Researcher: The target is LptB, the ATP-binding protein of the lipopolysaccharide export system.

Target sequence: MPIHQRSRLGLSYLPQEASIFRKLSVEDNVRAVLELQKDEQGKTLTQGEIEKRLTGLLQELRVEHLRQSPALALSGGERRRVEIARALATQPRFILLDEPFAGIDPIAVIEIQRIIGFLKERGIGVLITDHNVRETLGICDHAFIISDGHVLAQGTPSEIVDNADVRRVYLGEHFRM

Starting binder: GSYEEEEDDEEIEAIAEFIVSIIRRKIKRRGVKRNFALNLATFDEEIREFGREILRRVEERLQ

Modelled complex:
Amino acid sequence: MPIHQRSRLGLSYLPQEASIFRKLSVEDNVRAVLELQKDEQGKTLTQGEIEKRLTGLLQELRVEHLRQSPALALSGGERRRVEIARALATQPRFILLDEPFAGIDPIAVIEIQRIIGFLKERGIGVLITDHNVRETLGICDHAFIISDGHVLAQGTPSEIVDNADVRRVYLGEHFRM
Amino acid sequence: GSYEEEEDDEEIEAIAEFIVSIIRRKIKRRGVKRNFALNLATFDEEIREFGREILRRVEERLQ
């Protein structure tokens, strides 16, 4: 569940672990969240408005063809897209992706990058935490490198790559930028 | 400030606190400190301004 639903900013959180509702279909995973949303007058959405938003979200994330599929039958990439569609159902201004690049193969990296691009085009602030620094630097506008619980460096990707403290810490630990 | 600015400030702080809690939990659970990147990616100028403020508050709390 998104943590912040009451303000003009709104944050949706996508944890590292699979968060999809396994007992529900693709569409019911997203519908469950839409049923809790309010319109601009503070009223719950009508069934027609729910279906309109639901179909739009499934189309945008390219999972409409799977809408009646059980969530358990999805590939990892399909599951992630459904989780993103569900996160968007609250109409957030920020989405936090927690370790989106952890443990995935190279083809899946491209899909995650495409999803991030889609969120950026929608005007969303994408916040990303990941230990795979190289993959995140390729897609972000500004980065903080956190070492031992403290900010070691911050800046644009090029500033981070050229940073002496980052090079020292990461080159001594097999840094691969 | 207006009430809208005060509500934005409260939410910025809440988001920063949440992010810090996630970062600290990951460090604590592993028992070995690790390097993470915290990144902001957006095309929207207003969102970028709010996001940079969120990141600044995260930095404050991690120092």

Modeller: Every structure and outcome here is a prediction, with no binding measurements involved.

Researcher: Is changing the binder by N35Y, A41K and I47M bad news for binding?

Modeller: Yes, very bad news in the prediction. Y35 loses the hydrogen bond to target S147, while M47 keeps its neighbours. K41 gains a salt bridge to target D141 but stops packing against target K120. No change can be blamed alone, and the starting binder remains the working design.

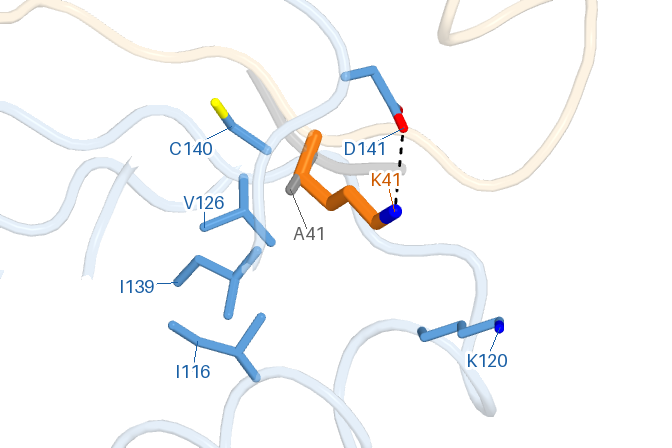
Binder A41K, with the old side chain gray and the new orange, beside target K120, C140 and D141 in blue. Dashes in these pictures mark polar contacts in a single prediction; the text goes by what most predictions agree on, which may be fewer bonds.

Researcher: If F18L, L38I and L55R were adopted, would they be worth keeping?

Modeller: No, predicted binding declines sharply. Binder F18 covers target L11, Y13 and L96, whereas leucine reaches only L96. I38 adds packing, but R55 puts a charge against target F144, which may be costly.

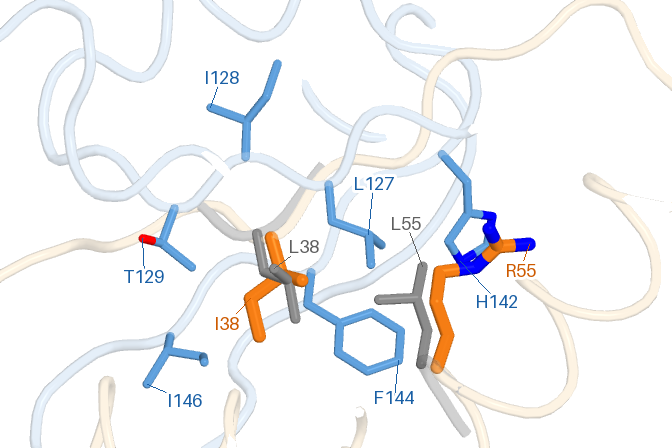
Binder L38I and L55R near target H142, F144 and I146.

Researcher: Would you keep or drop F18L with A41L?

Modeller: Drop it; modelled binding suffers badly. L18 only grazes target L11. L41 gains contact with target V126, I128 and I139, but neighbouring binder T42 loses its hydrogen bond to the backbone of target I124, possibly through crowding.

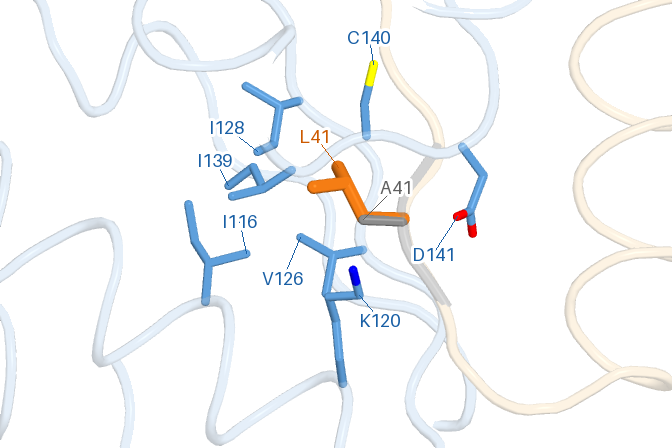
Binder A41L among target K120, V126, I128 and I139.

Researcher: Do L38Y, I54M and E59L give the target a stronger partner than the working design?

Modeller: No, a much weaker one is predicted. Y38 adds packing against target T129 and I146, and M54 stays on target F94. However, L59 cannot hydrogen-bond to target Q154, and binder N39 loses its bond to target T136. Those polar losses may outweigh the packing.

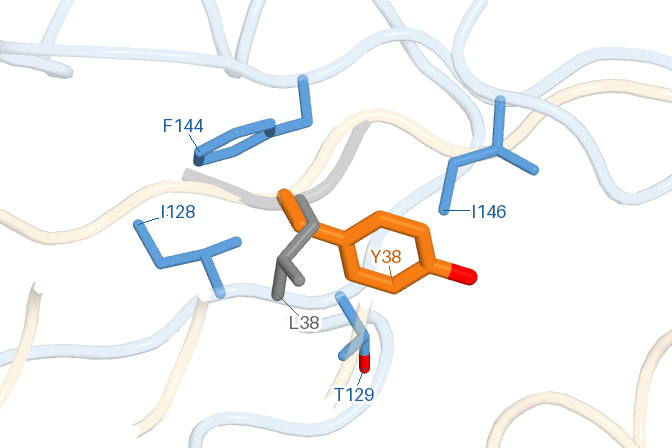
Binder L38Y beside target T129, F144 and I146.

Researcher: Are I19M, L55F and R56K bad news?

Modeller: Yes, predicted binding is worse. M19 settles against target L127, F55 spreads across target L127, H142 and F144, and position 56 stays peripheral. The added contacts don't explain the decline.

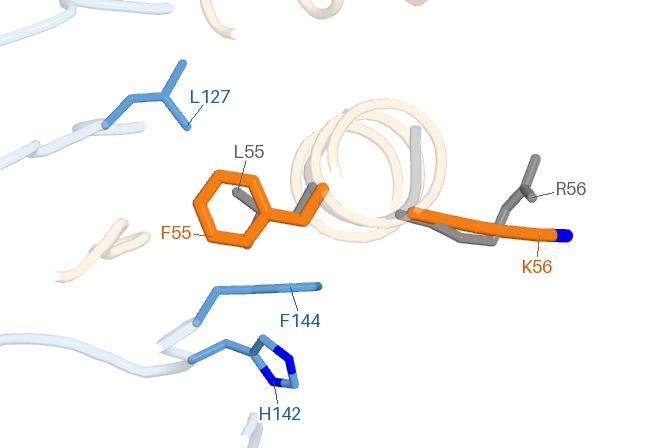
Binder L55F and R56K near target L127, H142 and F144.

Researcher: Would D8K, T42L and E46M be worth adopting?

Modeller: No, computed binding falls steeply. L42 lacks threonine's hydroxyl and loses the hydrogen bond to target I124's backbone. M46 gives up the salt bridge to target R93, and neither it nor K8 finds a lasting contact.

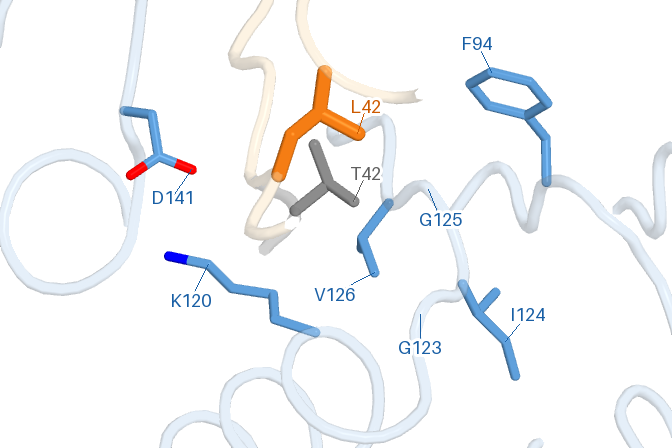
Binder T42L beside target I124, G125 and D141.

Researcher: Keep or drop the variant with R56M and L62S?

Modeller: Drop it; predicted binding suffers greatly. Binder R56 only brushes target F144, while binder L62 rests on target I146. Small, polar serine may remove that hydrophobic support, but the variant cannot be placed reliably, so its contacts are unknown.

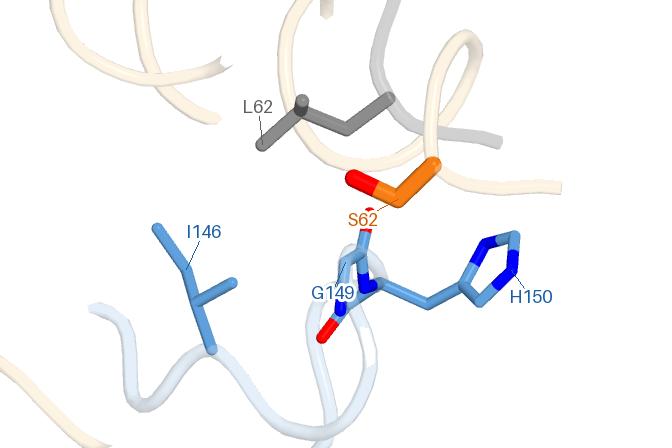
Binder L62S near target I146 and G149, with the variant laid onto the earlier pose.

Researcher: Do I22V and K33V make a stronger partner?

Modeller: No, a roughly equivalent one in the model. V22 keeps target Y13 and adds L96, while V33, in a loop, leans on target D148. Both seem tolerated, but neither is carried forward.

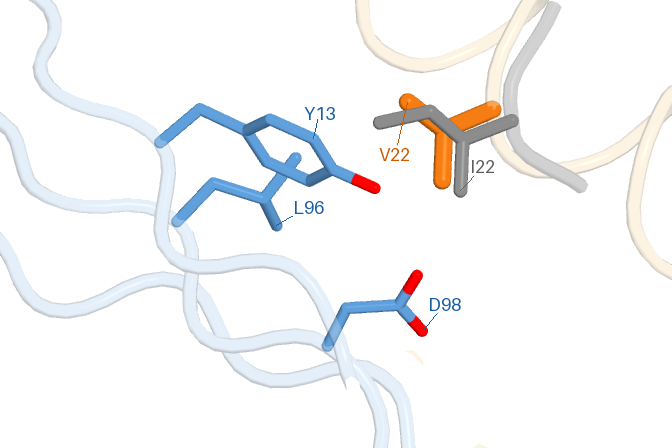
Binder I22V beside target Y13, L96 and D98.

Researcher: Is K33Y with F36D bad news?

Modeller: Yes, binding is expected to weaken. Y33 gains a hydrogen bond to target S147. In the strand, D36 keeps its backbone pairing but loses the ring's packing against target H131 and sits near target E99, where like charges probably repel.

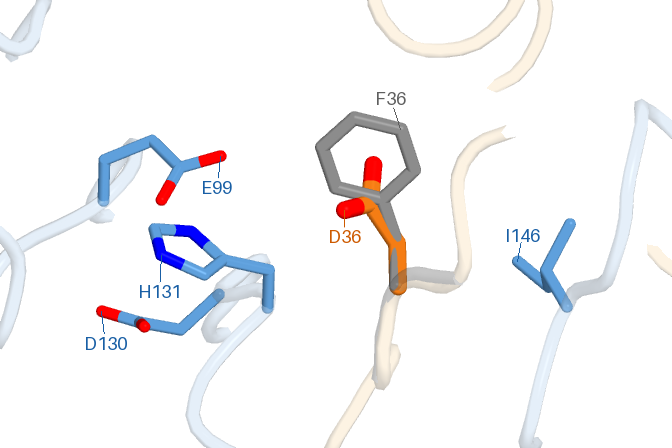
Binder F36D near target E99, H131 and I146.

Researcher: Would D8Y and N39F be worth keeping?

Modeller: Not especially; predicted binding barely changes, so they are left out. Y8 gains contacts with target S7 and L9. F39 trades side-chain hydrogen bonds to target I128 and T136 for packing that includes target V133, L137 and A143, perhaps an even exchange.

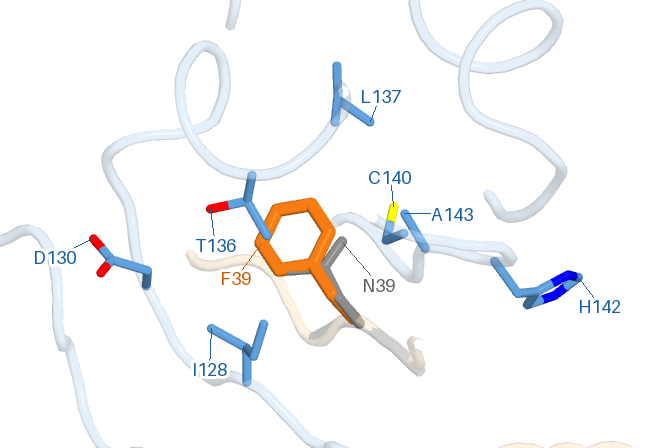
Binder N39F among target I128, T136, L137 and A143.

Researcher: Would you keep or drop R34L with A41T?

Modeller: Keep it; predicted binding improves, and both changes enter the working design. L34 gives up the hydrogen bond to target H131. T41 retains alanine's packing and strand pairing while adding hydrogen bonds to target K120 and the backbone of target I139. A compact side chain with a hydroxyl plausibly suits this partly polar spot, though its effect isn't isolated.

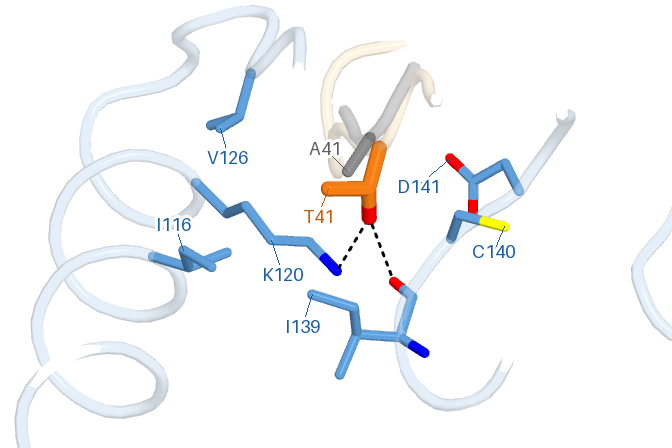
Binder A41T beside target K120, I139 and C140.

Researcher: Do S2E, I19V and R52L give a stronger partner than that working design?

Modeller: Yes, a stronger one is predicted, and all three carry forward. E2 has no stable contact, and V19 still only skims target L96 and L127. L52, in the second helix, packs against target H142, which arginine hardly reaches. That may help, as may binder N39 regaining a hydrogen bond to target I128's backbone.

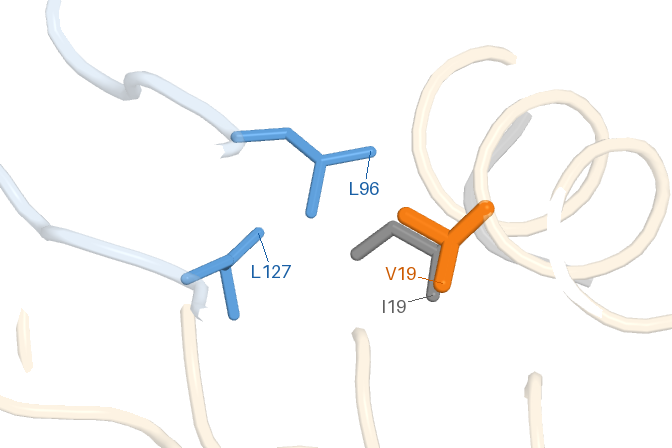
Binder I19V near target L96 and L127.

Researcher: Are N35I and L40E bad news?

Modeller: Yes, modelled binding is far worse, and the binder shifts. I35 loses the hydrogen bond to target S147 and the packing against target V169 and Y170. E40 abandons target L127 and sits beside the target's acidic D141, suggesting repulsion on top of lost hydrophobic contact.

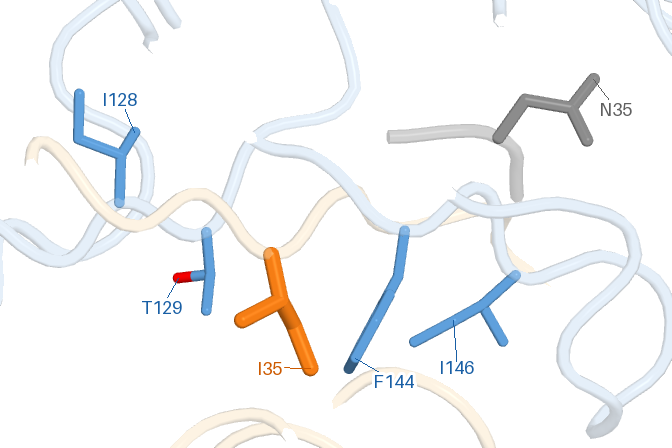
Binder N35I near target F144 and I146, with the old binder laid onto the new pose.

Researcher: If L38F and L40E were adopted, would they be worth keeping?

Modeller: No, predicted binding declines heavily. E40 again lies next to target D141. Position 38 now pairs its backbone with target H142 instead of F144, which suggests the strand has slipped out of register.

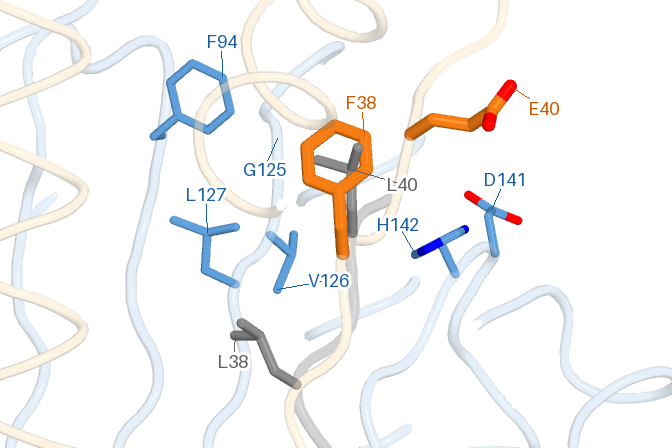
Binder L38F and L40E near target L127, D141 and H142, with the old binder overlaid on the new pose.

Researcher: Keep or drop I12R, D44S and R56V?

Modeller: Drop them; computed binding suffers. R12 loses a faint contact with target L9, as binder I15 also leaves that residue. S44 still meets target G123, and V56 remains marginal. These small differences offer no clear cause.

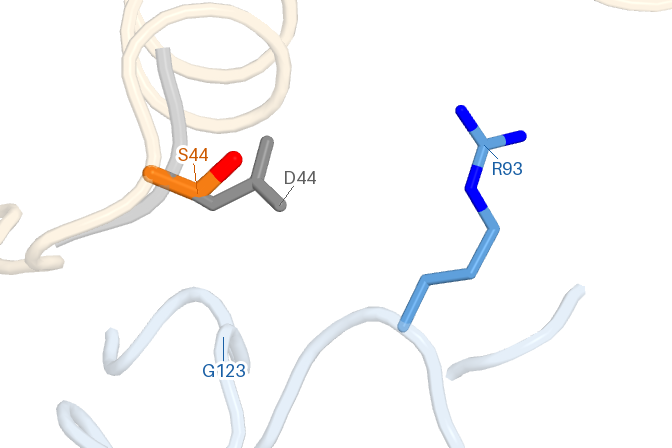
Binder D44S near target R93 and G123.

Researcher: Do N39H, T41Y and F43E make a stronger partner?

Modeller: No, a weaker one in the prediction. H39 keeps the hydrogen bond to target T136. Y41 packs widely and bonds to that residue's backbone, but loses threonine's bonds to target K120 and I139. E43 loses contact with target E121, and binder T42 and D44 also shed contacts, so the loop after the strand may be disturbed.

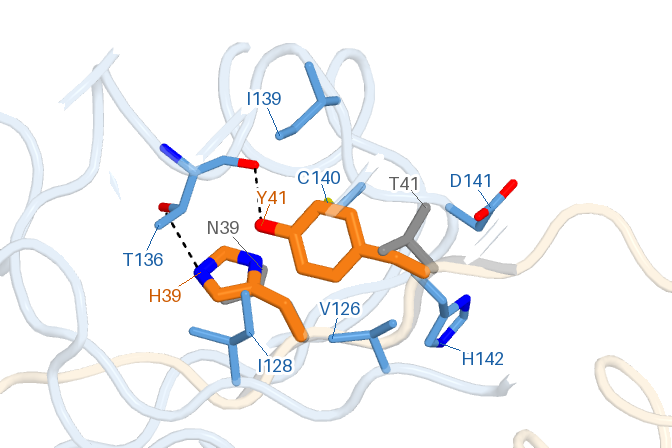
Binder T41Y and N39H among target I128, T136, I139 and C140.

Researcher: Is the combination of N39V, L40E and T42K bad news?

Modeller: Yes, predicted binding drops severely. V39 loses its hydrogen bonds to target I128 and T136, and K42 those to target I124 and D141. With E40 again facing a like charge, this stretch appears to come unpaired.

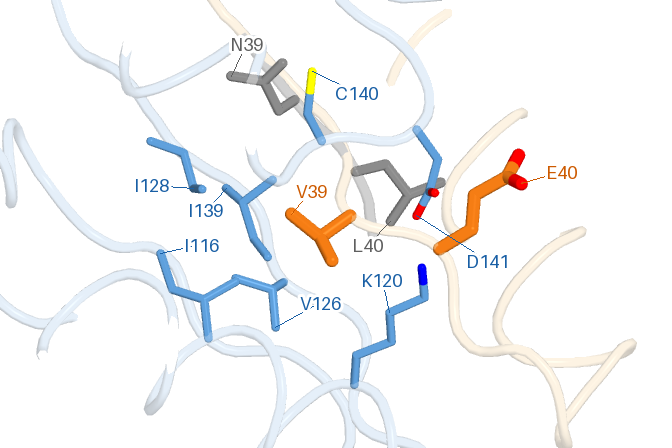
Binder N39V and L40E near target V126, I128 and D141, with the old binder laid onto the new pose.

Researcher: Would F18I and T41P be worth adopting?

Modeller: No, modelled binding declines greatly and the pose moves. I18 scarcely reaches the patch that phenylalanine covers. Proline has neither a backbone NH nor a hydroxyl, which fits the loss of pairing with target V126 and of the bonds to target K120 and I139.

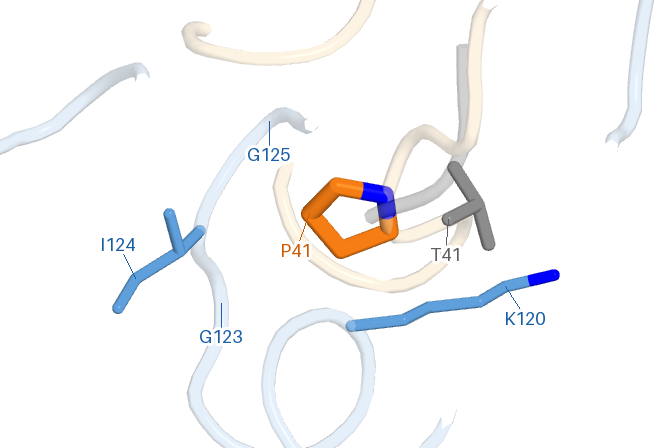
Binder T41P near target G123 and I124, with the old binder overlaid on the new pose.

Researcher: Would you keep or drop A14R, K33V and L38F?

Modeller: Drop them; predicted binding suffers badly. R14 and V33 make little or no contact. F38 keeps its pairing and adds packing against target L127 and T129, yet binder V32 loses its backbone bond to target D148. The ring may strain the strand and preceding loop, though the cause is uncertain.

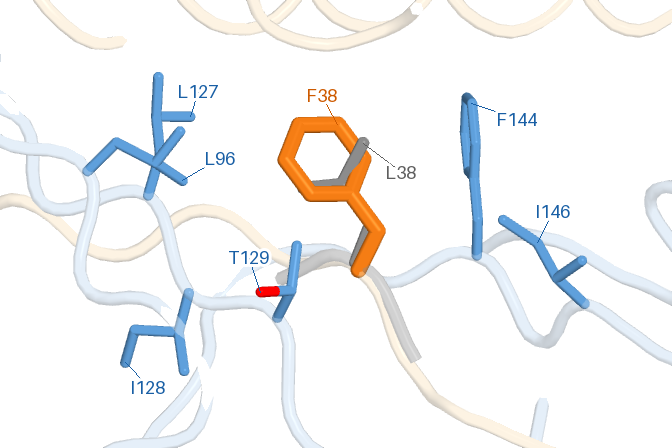
Binder L38F among target L127, T129 and F144.

Researcher: Which design is best overall?

Modeller: The one carrying S2E, I19V, R34L, A41T and R52L. It is predicted to bind better than the start, with a confidently modelled interface.

Final binder: GEYEEEEDDEEIEAIAEFVVSIIRRKIKRRGVKLNFALNLTTFDEEIREFGLEILRRVEERLQ

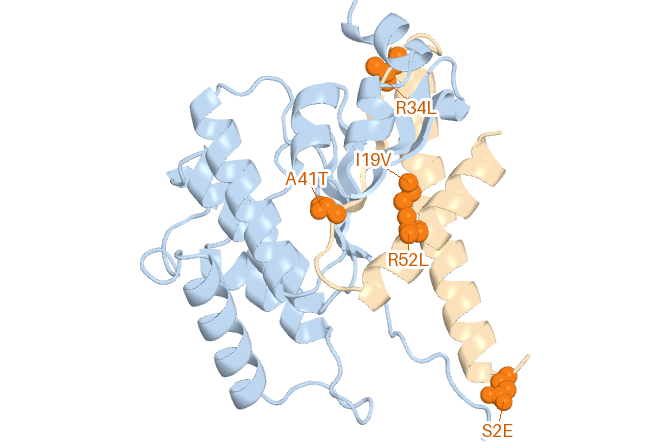
The final complex, with the target pale blue, the binder pale orange and side chains that differ from the start as orange spheres.

Researcher: What does this target want from a binder?

Modeller: The predictions favor a binder strand, residues 36 to 41, whose backbone pairs with target V126 to D130 on one side and D141 to I146 on the other. Since changes come in groups, side-chain preferences are inferences. They point to an aromatic at 36 against target H131, leucines at 38 and 40 against target F144 and L127, and a small hydrogen-bonding threonine at 41. Position 39 seems to accept either asparagine's hydrogen bonds or phenylalanine's packing.

Around the strand, the predictions favor polar binder N35 and T42, an aromatic at 18 covering target L11, Y13 and L96, and a hydrophobic face on the second helix against target F94, H142 and F144. They disfavor acids at binder 36 and 40, near target E99 and D141, as well as smaller side chains at 18, rings or isoleucine at 38, and bulk or proline at 41. Extra packing seldom helps in these models when it comes with lost hydrogen bonds in and around the strand.